# Nanobody swaps against the HPr domain of *Escherichia coli* multiphosphoryl transfer protein 2

Target sequence: ALIVEFICELPNGVHARPASHVETLCNTFSSQIEWHNLRTDRKGNAKSALALIGTDTLAGDNCQLLISGADEQEAHQRLSQWLRDEFPHC

Starting nanobody, numbered sequentially: QWQLVESGGGLVQAGGSLRLSCTASGFTLSTLATGWYRQTAGNEREWVAFITSRGITDYADSVKGRFTISRDNAKNTVYLQMNSLKPEDTAVYYCATTDRRNPSNISWGQGTPVTVSS

Folding the sequences together gives this model.
């Protein structure tokens, strides 16, 4: 299993639009991907926008993705890059 | 055990309105995120509207301005007010919540069918 650590930089947090983008990208991988909001201690399946919204992630929250599966190395690389380059602009 | 029960669906003419209800028993909705999804035959469920535990709402582009999600904590119920209905809104509508005991799971209701005739 692999971990991506990041800070949520979205000014309005993880609402439906960013949650949908995360859901879409994560569903391209066979690995299980779990979003963990360290402030709220809530976890959610990153392949579900509702579960992501349920983590109550706000701007500045420290978060982790736990990635486990056959394509976990590809998923880790692509999600790390996407969280850095694209996610803040969702 | 716990249940989500949708109600309020039915047959309505285009331009009409319906209010869907999703009532939980066995657990409390106010601490969870709740959403409405809809599904047509042969397709995956698509999200329609979300409401967070803090009461923040969001909508799919296809329904913005026409649909409103709300929550009544005293009745443990989430509503979807659907106005200006179009034939393309025809679907089975499902209520869903997050599951704090197992965060990998989403809890679903059985669905309430909505038919919008032209």
């Amino acid at each position: 299993a692999l971990i991506v650590e990041f800070i949520c930089e979205l000014p309005n947090g993880v609402h439906a639009r960013p949650a949908s983008h995360v859901e879409t990208l994560c569903n391209t991988f066979s690995s299980q991907i779990e979003w963990h909001n360290l402030r709220t201690d809530r976890k959610g399946n990153a392949k579900s926008a509702l579960a992501l919204i349920g983590t109550d992630t706000l701007a500045g929250d420290n978060c982790q993705l736990l990635i486990s599966g056959a394509d976990e190395q590809e998923a880790h690389q692509r999600l790390s890059q996407w969280l850095r380059d694209e996610f803040p602009h969702c | 055990q716990w249940q989500l029960v949708e109600s309020g669906g039915g047959l309505v003419q285009a331009g009409g309105s319906l209010r869907l209800s999703c009532t939980a028993s066995g657990f409390t909705l106010s601490t969870l995120a709740t959403g409405w999804y809809r599904q047509t035959a042969g397709n995956e469920r698509e999200w329609v509207a979300f409401i967070t535990s803090r009461g923040i709402t969001d909508y799919a582009d296809s329904v913005k301005g026409r649909f409103t999600i709300s929550r009544d904590n005293a009745k443990n119920t989430v509503y979807l007010q659907m106005n200006s209905l179009k034939p393309e809104d025809t679907a089975v509508y499902y209520c869903a919540t997050t599951d704090r005991r197992n965060p990998s799971n989403i809890s679903w209701g059985q669905g309430t069918p909505v038919t919008v005739s032209s």

All structures and binding outcomes here are computed predictions, not measurements.

## Trial 1: p.Thr98Val, p.Arg100Lys

In the binder's CDR3, Thr98 rests on target Leu50, and Arg100 sits near the like-charged target Arg42. The predicted verdict on this variant: destabilizing for binding.

Val98 only grazes the target, Lys100 has no steady partner, and binder Phe50 leaves target Leu50. Lost packing may outweigh any relief from repulsion.

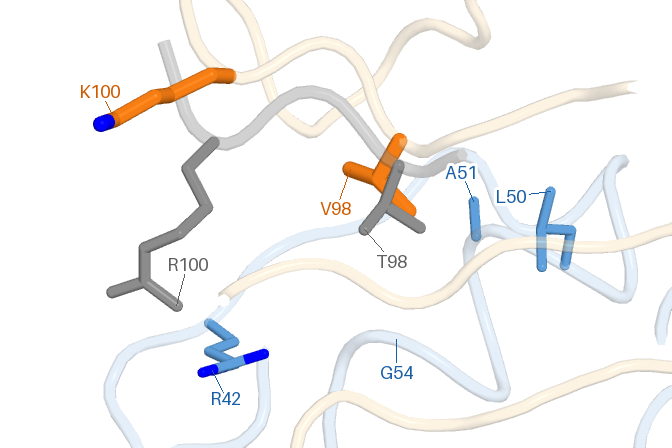
Swaps p.Thr98Val and p.Arg100Lys (old side chains gray, new orange), with target Arg42, Leu50, Ala51 and Gly54 in blue. Each close-up shows one of several predicted models, with close polar atoms joined by dashes; the text follows the consensus of the predictions, so the two can differ.

## Trial 2: p.Thr34Trp, p.Thr97Leu, p.Arg100Tyr

Binder Thr34 (CDR1) and Thr97 (CDR3) brush target Leu50, while Arg100 faces target Arg42. With these swaps, the target is expected to find the binder a looser partner.

Tyr100 packs against target Arg42 and hydrogen-bonds to it through the backbone, but binder Asp58 loses its hydrogen bond to target Ala16. Trp34 and Leu97 add bulk without adding contact, perhaps disturbing the loops.

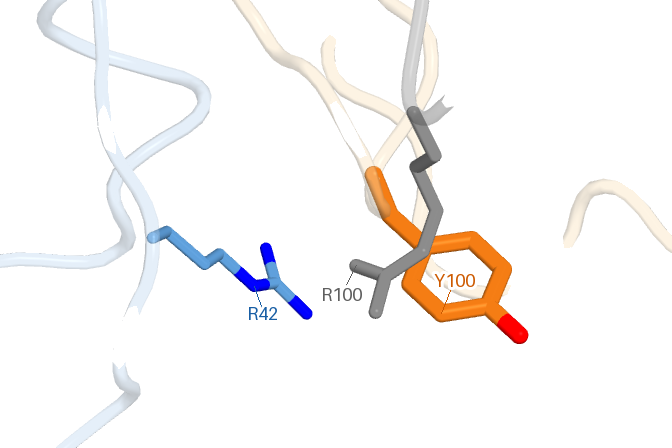
Swap p.Arg100Tyr beside target Arg42, with the old binder overlaid on the new pose.

## Trial 3: p.Thr52Ser, p.Ile56Arg, p.Thr98Ala

In CDR2, Thr52 skims target Ile53 and Asp56, and Ile56 has no steady partner. Binder Thr98 lies against target Leu50. In a word, the prediction is probably worse.

Ala98 keeps that contact, Ser52 disengages, and Arg56 grazes target Asn12 and His15. The pose shifts, and no single swap can be blamed.

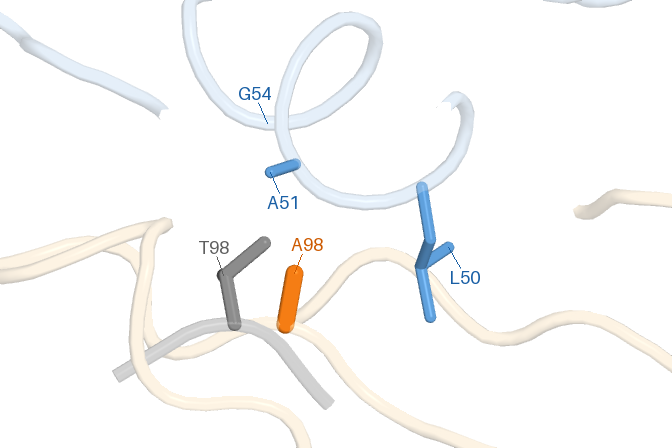
Swap p.Thr98Ala with target Leu50, Ala51 and Gly54.

## Trial 4: p.Ala33Ile, p.Ala96Trp

Binder Ala33 (CDR1) sits against target Ile53, and Ala96 (CDR3) lightly touches target Leu50. When both swaps enter the incumbent, predicted binding is greatly weakened.

No reliable pose emerges. One or both larger side chains plausibly cannot fit against the target helix.

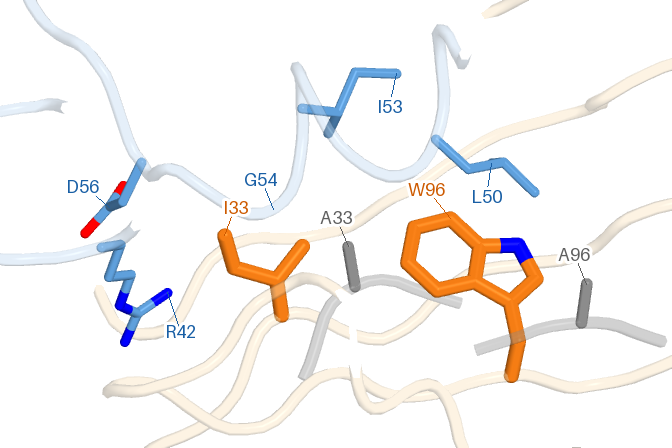
Swaps p.Ala33Ile and p.Ala96Trp with target Arg42, Leu50, Ile53, Gly54 and Asp56.

## Trial 5: p.Thr34Val, p.Ile56Arg, p.Arg100Gln, p.Pro103Gly

Binder Thr34 brushes target Leu50, Ile56 is unengaged, Arg100 lies near target Arg42, and Pro103 (CDR3) leans on target Lys43. What these swaps produce is tighter predicted binding, and the variant becomes the incumbent.

The new residues make faint contact at most, though binder Thr98 gains target Ala51. Neutral Gln100 removes a like-charge pairing, and Gly103 may let the loop relax, but neither effect is isolated.

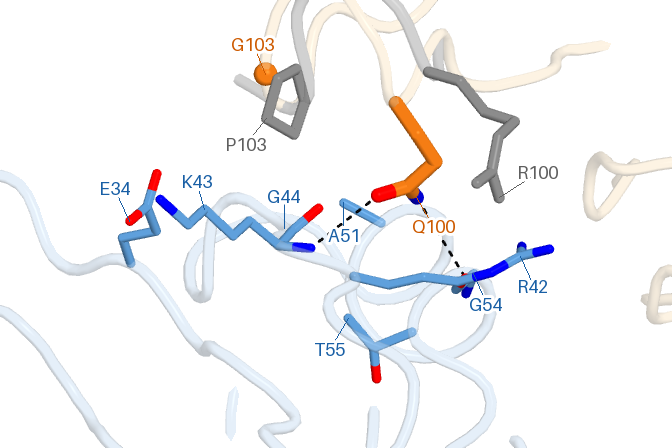
Swaps p.Pro103Gly and p.Arg100Gln amid target residues including Arg42, Lys43 and Ala51.

## Trial 6: p.Thr31Asn, p.Arg56Ile, p.Gln100Gly, p.Gly103Pro

The backbone of binder Thr31 (CDR1) hydrogen-bonds to target Arg42. Binder Arg56 and Gly103 graze target Asn12 and Lys43 respectively, and Gln100 is unengaged. This variant's computed verdict is destabilizing for binding.

Pro103 packs broadly, Ile56 meets target His15, and Gly100 takes over the hydrogen bond as Asn31 disengages. Binder Phe50 loses target Ala49, so these gains may come at the expense of central packing.

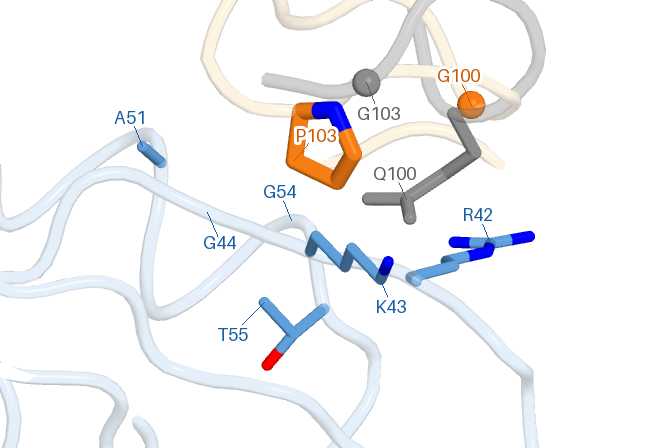
Swaps p.Gly103Pro and p.Gln100Gly near target Arg42, Lys43 and Gly54, with the old binder overlaid on the new pose.

## Trial 7: p.Thr31Ser, p.Leu32Asn, p.Thr52Ser

Binder Thr31 holds target Arg42 through its backbone, Leu32 has no steady partner, and Thr52 skims target Ile53 and Asp56. With these swaps built in, the target is predicted to find a tighter partner, and all three carry forward.

The swapped positions keep their contact patterns, while binder Ser53 hydrogen-bonds to target Asp56 and binder Arg56 settles on target His15. The benefit seems indirect.

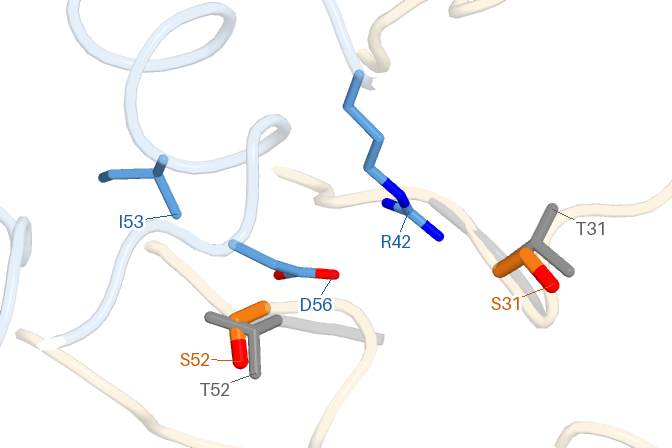
Swaps p.Thr31Ser and p.Thr52Ser with target Arg42, Ile53 and Asp56.

## Trial 8: p.Thr97Tyr, p.Ser104Tyr

In CDR3, Thr97 brushes target Leu50 and Ser104 rests on target Asn45. One word sums up the prediction: worse.

Tyr104 adds packing and a hydrogen bond with target Glu34, while Tyr97 gains nothing. Binder Ile106 loses target Leu50, a hydrophobic contact that may matter more than the new polar one.

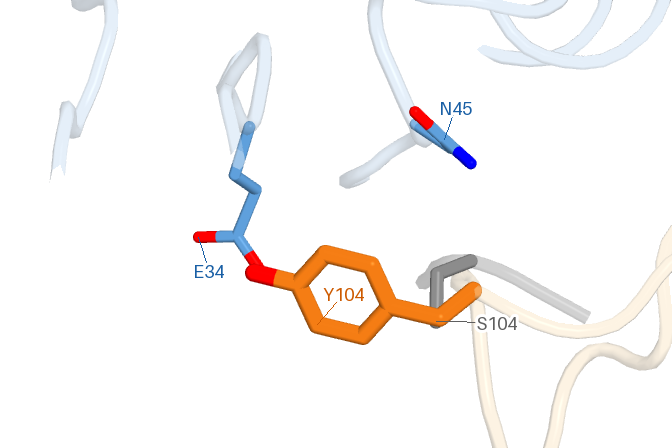
Swap p.Ser104Tyr with target Glu34 and Asn45.

## Trial 9: p.Arg54Lys, p.Thr98Leu, p.Gln100Thr

Binder Arg54 (CDR2) grazes target Asp56, Thr98 packs against target Leu50 and Ala51, and Gln100 now leans on target Arg42. Introducing these swaps into the incumbent severely weakens modelled binding.

There is no dependable pose to inspect. Crowding of Leu98 against the target helix is one possible cause.

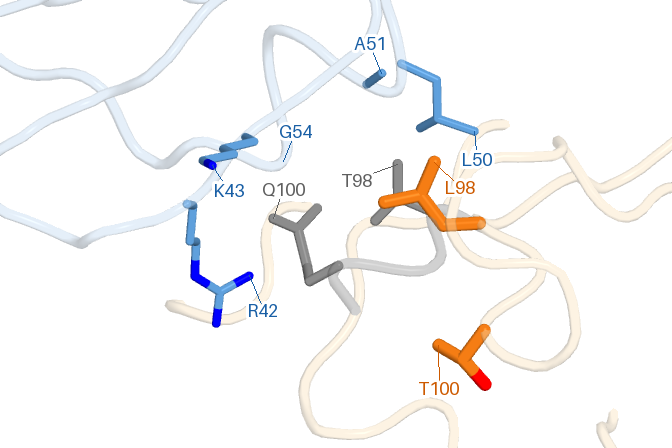
Swaps p.Thr98Leu and p.Gln100Thr with target Arg42, Lys43, Leu50, Ala51 and Gly54.

## Trial 10: p.Leu29Ile, p.Thr98Ala

Binder Leu29 (CDR1) makes no lasting contact, while Thr98 lies on target Leu50 and Ala51. This pair yields tighter predicted binding and joins the incumbent.

Ile29 stays unengaged and Ala98 keeps only target Ala51, so contacts do not explain the gain. Ala98 also appears in trial 3's probable loss, suggesting that accompanying residues matter.

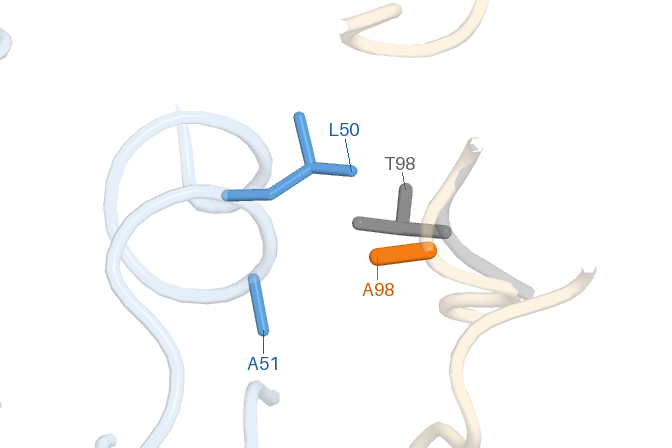
Swap p.Thr98Ala with target Leu50 and Ala51.

## Trial 11: p.Phe50Tyr, p.Arg54Glu, p.Gln100Val, p.Ser104Gln

Binder Phe50 (CDR2) nestles among target Ala16, Ala49, Leu50 and Ile53. Binder Arg54 and Ser104 skim target Asp56 and Asn45 respectively, and Gln100 rests on target Gly54. The predicted verdict: strongly destabilizing for binding.

Tyr50 hydrogen-bonds to target Ala16's backbone but gives up Ala49 and Leu50, and Glu54 sits near the like-charged target Asp56. A hydroxyl in a nonpolar patch, plus repulsion, may outweigh the new contacts of Val100 with target Lys43 and Gln104 with target Glu34.

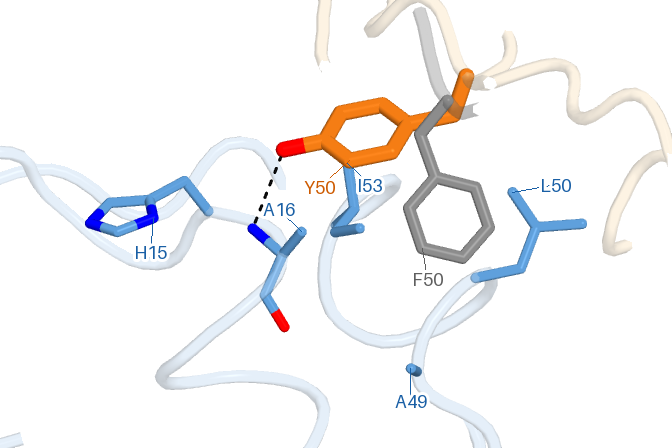
Swap p.Phe50Tyr with target His15, Ala16, Ala49, Leu50 and Ile53.

## Trial 12: p.Asp58Trp, p.Gly103Arg, p.Ser104Tyr

Binder Asp58 (CDR2) packs against target Ala16 and hydrogen-bonds to its backbone. Binder Gly103 brushes target Glu34 and Lys43, and Ser104 grazes target Asn45. Given these swaps, the target is expected to find a much looser partner.

Trp58 covers target His15, Ala16 and Ile53, while Arg103 and Tyr104 make backbone hydrogen bonds to target Asn45. Losing the Asp58 hydrogen bond, along with packing by binder Arg56 and Ile106, likely costs more.

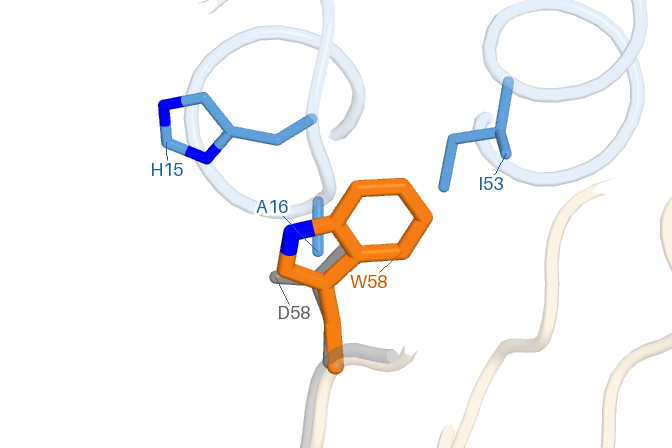
Swap p.Asp58Trp with target His15, Ala16 and Ile53.

## Trial 13: p.Ala33Val, p.Gln100Gly, p.Asn105Asp, p.Ile106Val

Binder Ala33, Gln100 and Ile106 rest on target Ile53, Gly54 and Leu50 respectively, and binder Asn105 is unengaged. The modelled result, in a word, is worse.

Val33 touches more of the helix, Gly100 makes a backbone hydrogen bond with target Lys43, Val106 keeps its contact, and Asp105 stays free. Binder Phe50 loses target Ala49, perhaps because the larger Val33 nudges the helix.

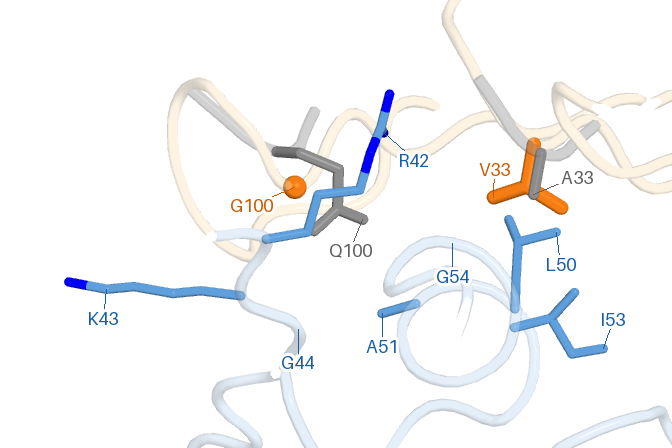
Swaps p.Gln100Gly and p.Ala33Val amid target residues including Lys43, Leu50, Ile53 and Gly54.

## Trial 14: p.Ser53Asp, p.Arg56His, p.Gly103Asn

Binder Ser53 skims target Arg42 and Asp56, Arg56 lies on target His15, and Gly103 brushes target Glu34 and Lys43. With these swaps in the incumbent, computed binding is sharply weakened.

His56 keeps the packing, and Asn103 hydrogen-bonds to target Glu34. Asp53 forms a salt bridge with target Arg42 but sits near the acidic target Asp56, while binder Ser31 loses its hydrogen bond to Arg42. These costs may exceed the gains.

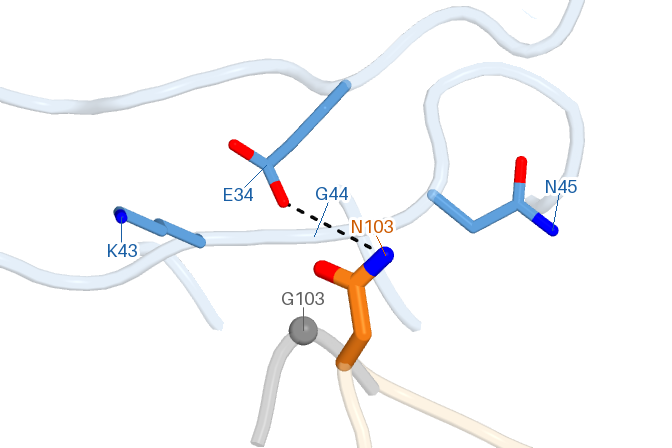
Swap p.Gly103Asn with target Glu34, Lys43, Gly44 and Asn45.

## Trial 15: p.Asn32Leu, p.Val34Thr, p.Arg56Ile, p.Gly103Pro

These swaps restore starting residues. Binder Arg56 rests on target His15, while Asn32, Val34 and Gly103 lightly touch target Arg42, Leu50 and the Glu34/Lys43 pair respectively. What the reversion produces is far weaker predicted binding.

Pro103 packs against target Gly44 and Asn45, but Leu32 and Ile56 disengage. Binder Ser31, Phe50 and Ile106 also lose contacts, suggesting that the replaced residues help position the loops.

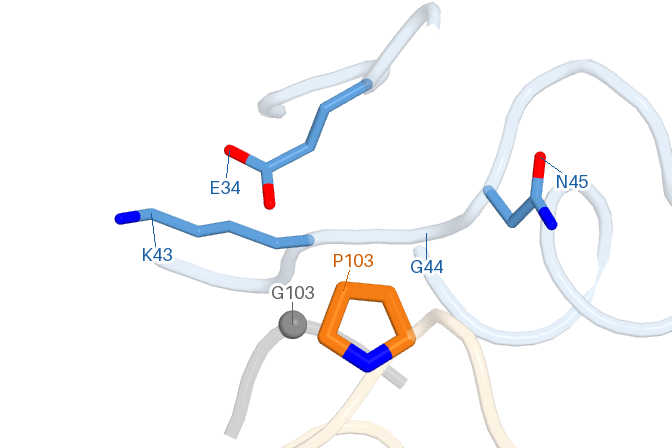
Swap p.Gly103Pro with target Glu34, Lys43, Gly44 and Asn45.

## Trial 16: p.Ser52Thr, p.Arg56Ile, p.Ala98Val, p.Gln100Arg

Binder Ser52 grazes target Ile53, while binder Arg56, Ala98 and Gln100 lie on target His15, Ala51 and Gly54 respectively. The modelled verdict on this variant: heavily destabilizing for binding.

Val98 adds target Leu50, and Arg100 hydrogen-bonds to the target backbone but again approaches target Arg42. Ile56 disengages, and binder Ala33 and Phe50 lose helix contacts. Repulsion and disturbed packing plausibly both contribute.

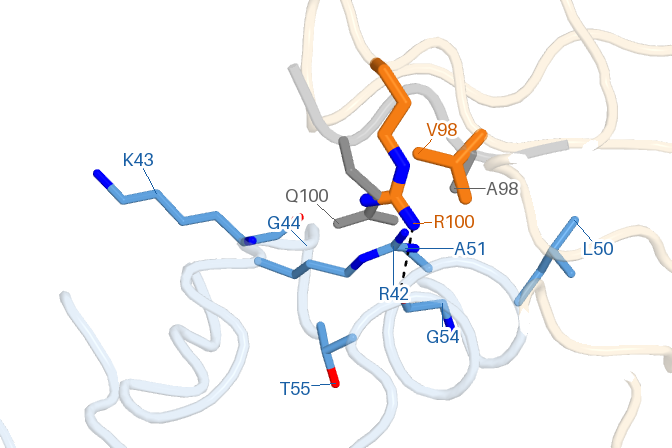
Swaps p.Gln100Arg and p.Ala98Val amid target residues including Arg42, Lys43, Leu50 and Gly54.

## The final design and what the target favors

The best design is the incumbent from trial 10, predicted to bind far better than the start. It carries p.Leu29Ile, p.Thr31Ser, p.Leu32Asn, p.Thr34Val, p.Thr52Ser, p.Ile56Arg, p.Thr98Ala, p.Arg100Gln and p.Pro103Gly.

Final sequence: QWQLVESGGGLVQAGGSLRLSCTASGFTISSNAVGWYRQTAGNEREWVAFISSRGRTDYADSVKGRFTISRDNAKNTVYLQMNSLKPEDTAVYYCATADQRNGSNISWGQGTPVTVSS

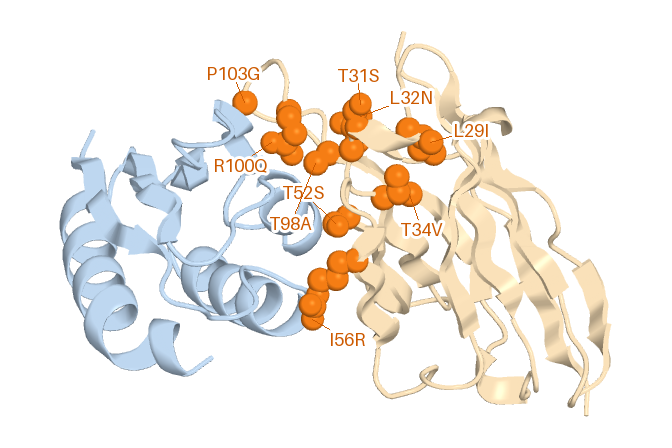
The final complex, with the target pale blue, the binder pale orange and changed side chains as orange spheres.

The predictions favor a nonpolar center, with binder Phe50 against target Ala16, Ala49, Leu50 and Ile53, supported by binder Trp47, Ile106 and the small Ala33 and Ala98. Around it, they favor binder Asp58 hydrogen-bonding to target Ala16, Arg56 lying on target His15, and the Ser31 backbone holding target Arg42. In CDR3 they prefer neutral Gln100 and flexible Gly103. Because the swaps come in groups, each preference is an inference.

The predictions argue against extra bulk at binder positions 33, 96 and 98, a hydroxyl on Phe50, positive charge at position 100 near target Arg42, and acids near target Asp56. They also disfavor trading established contacts for new ones at the rim, such as hydrogen bonds to target Glu34.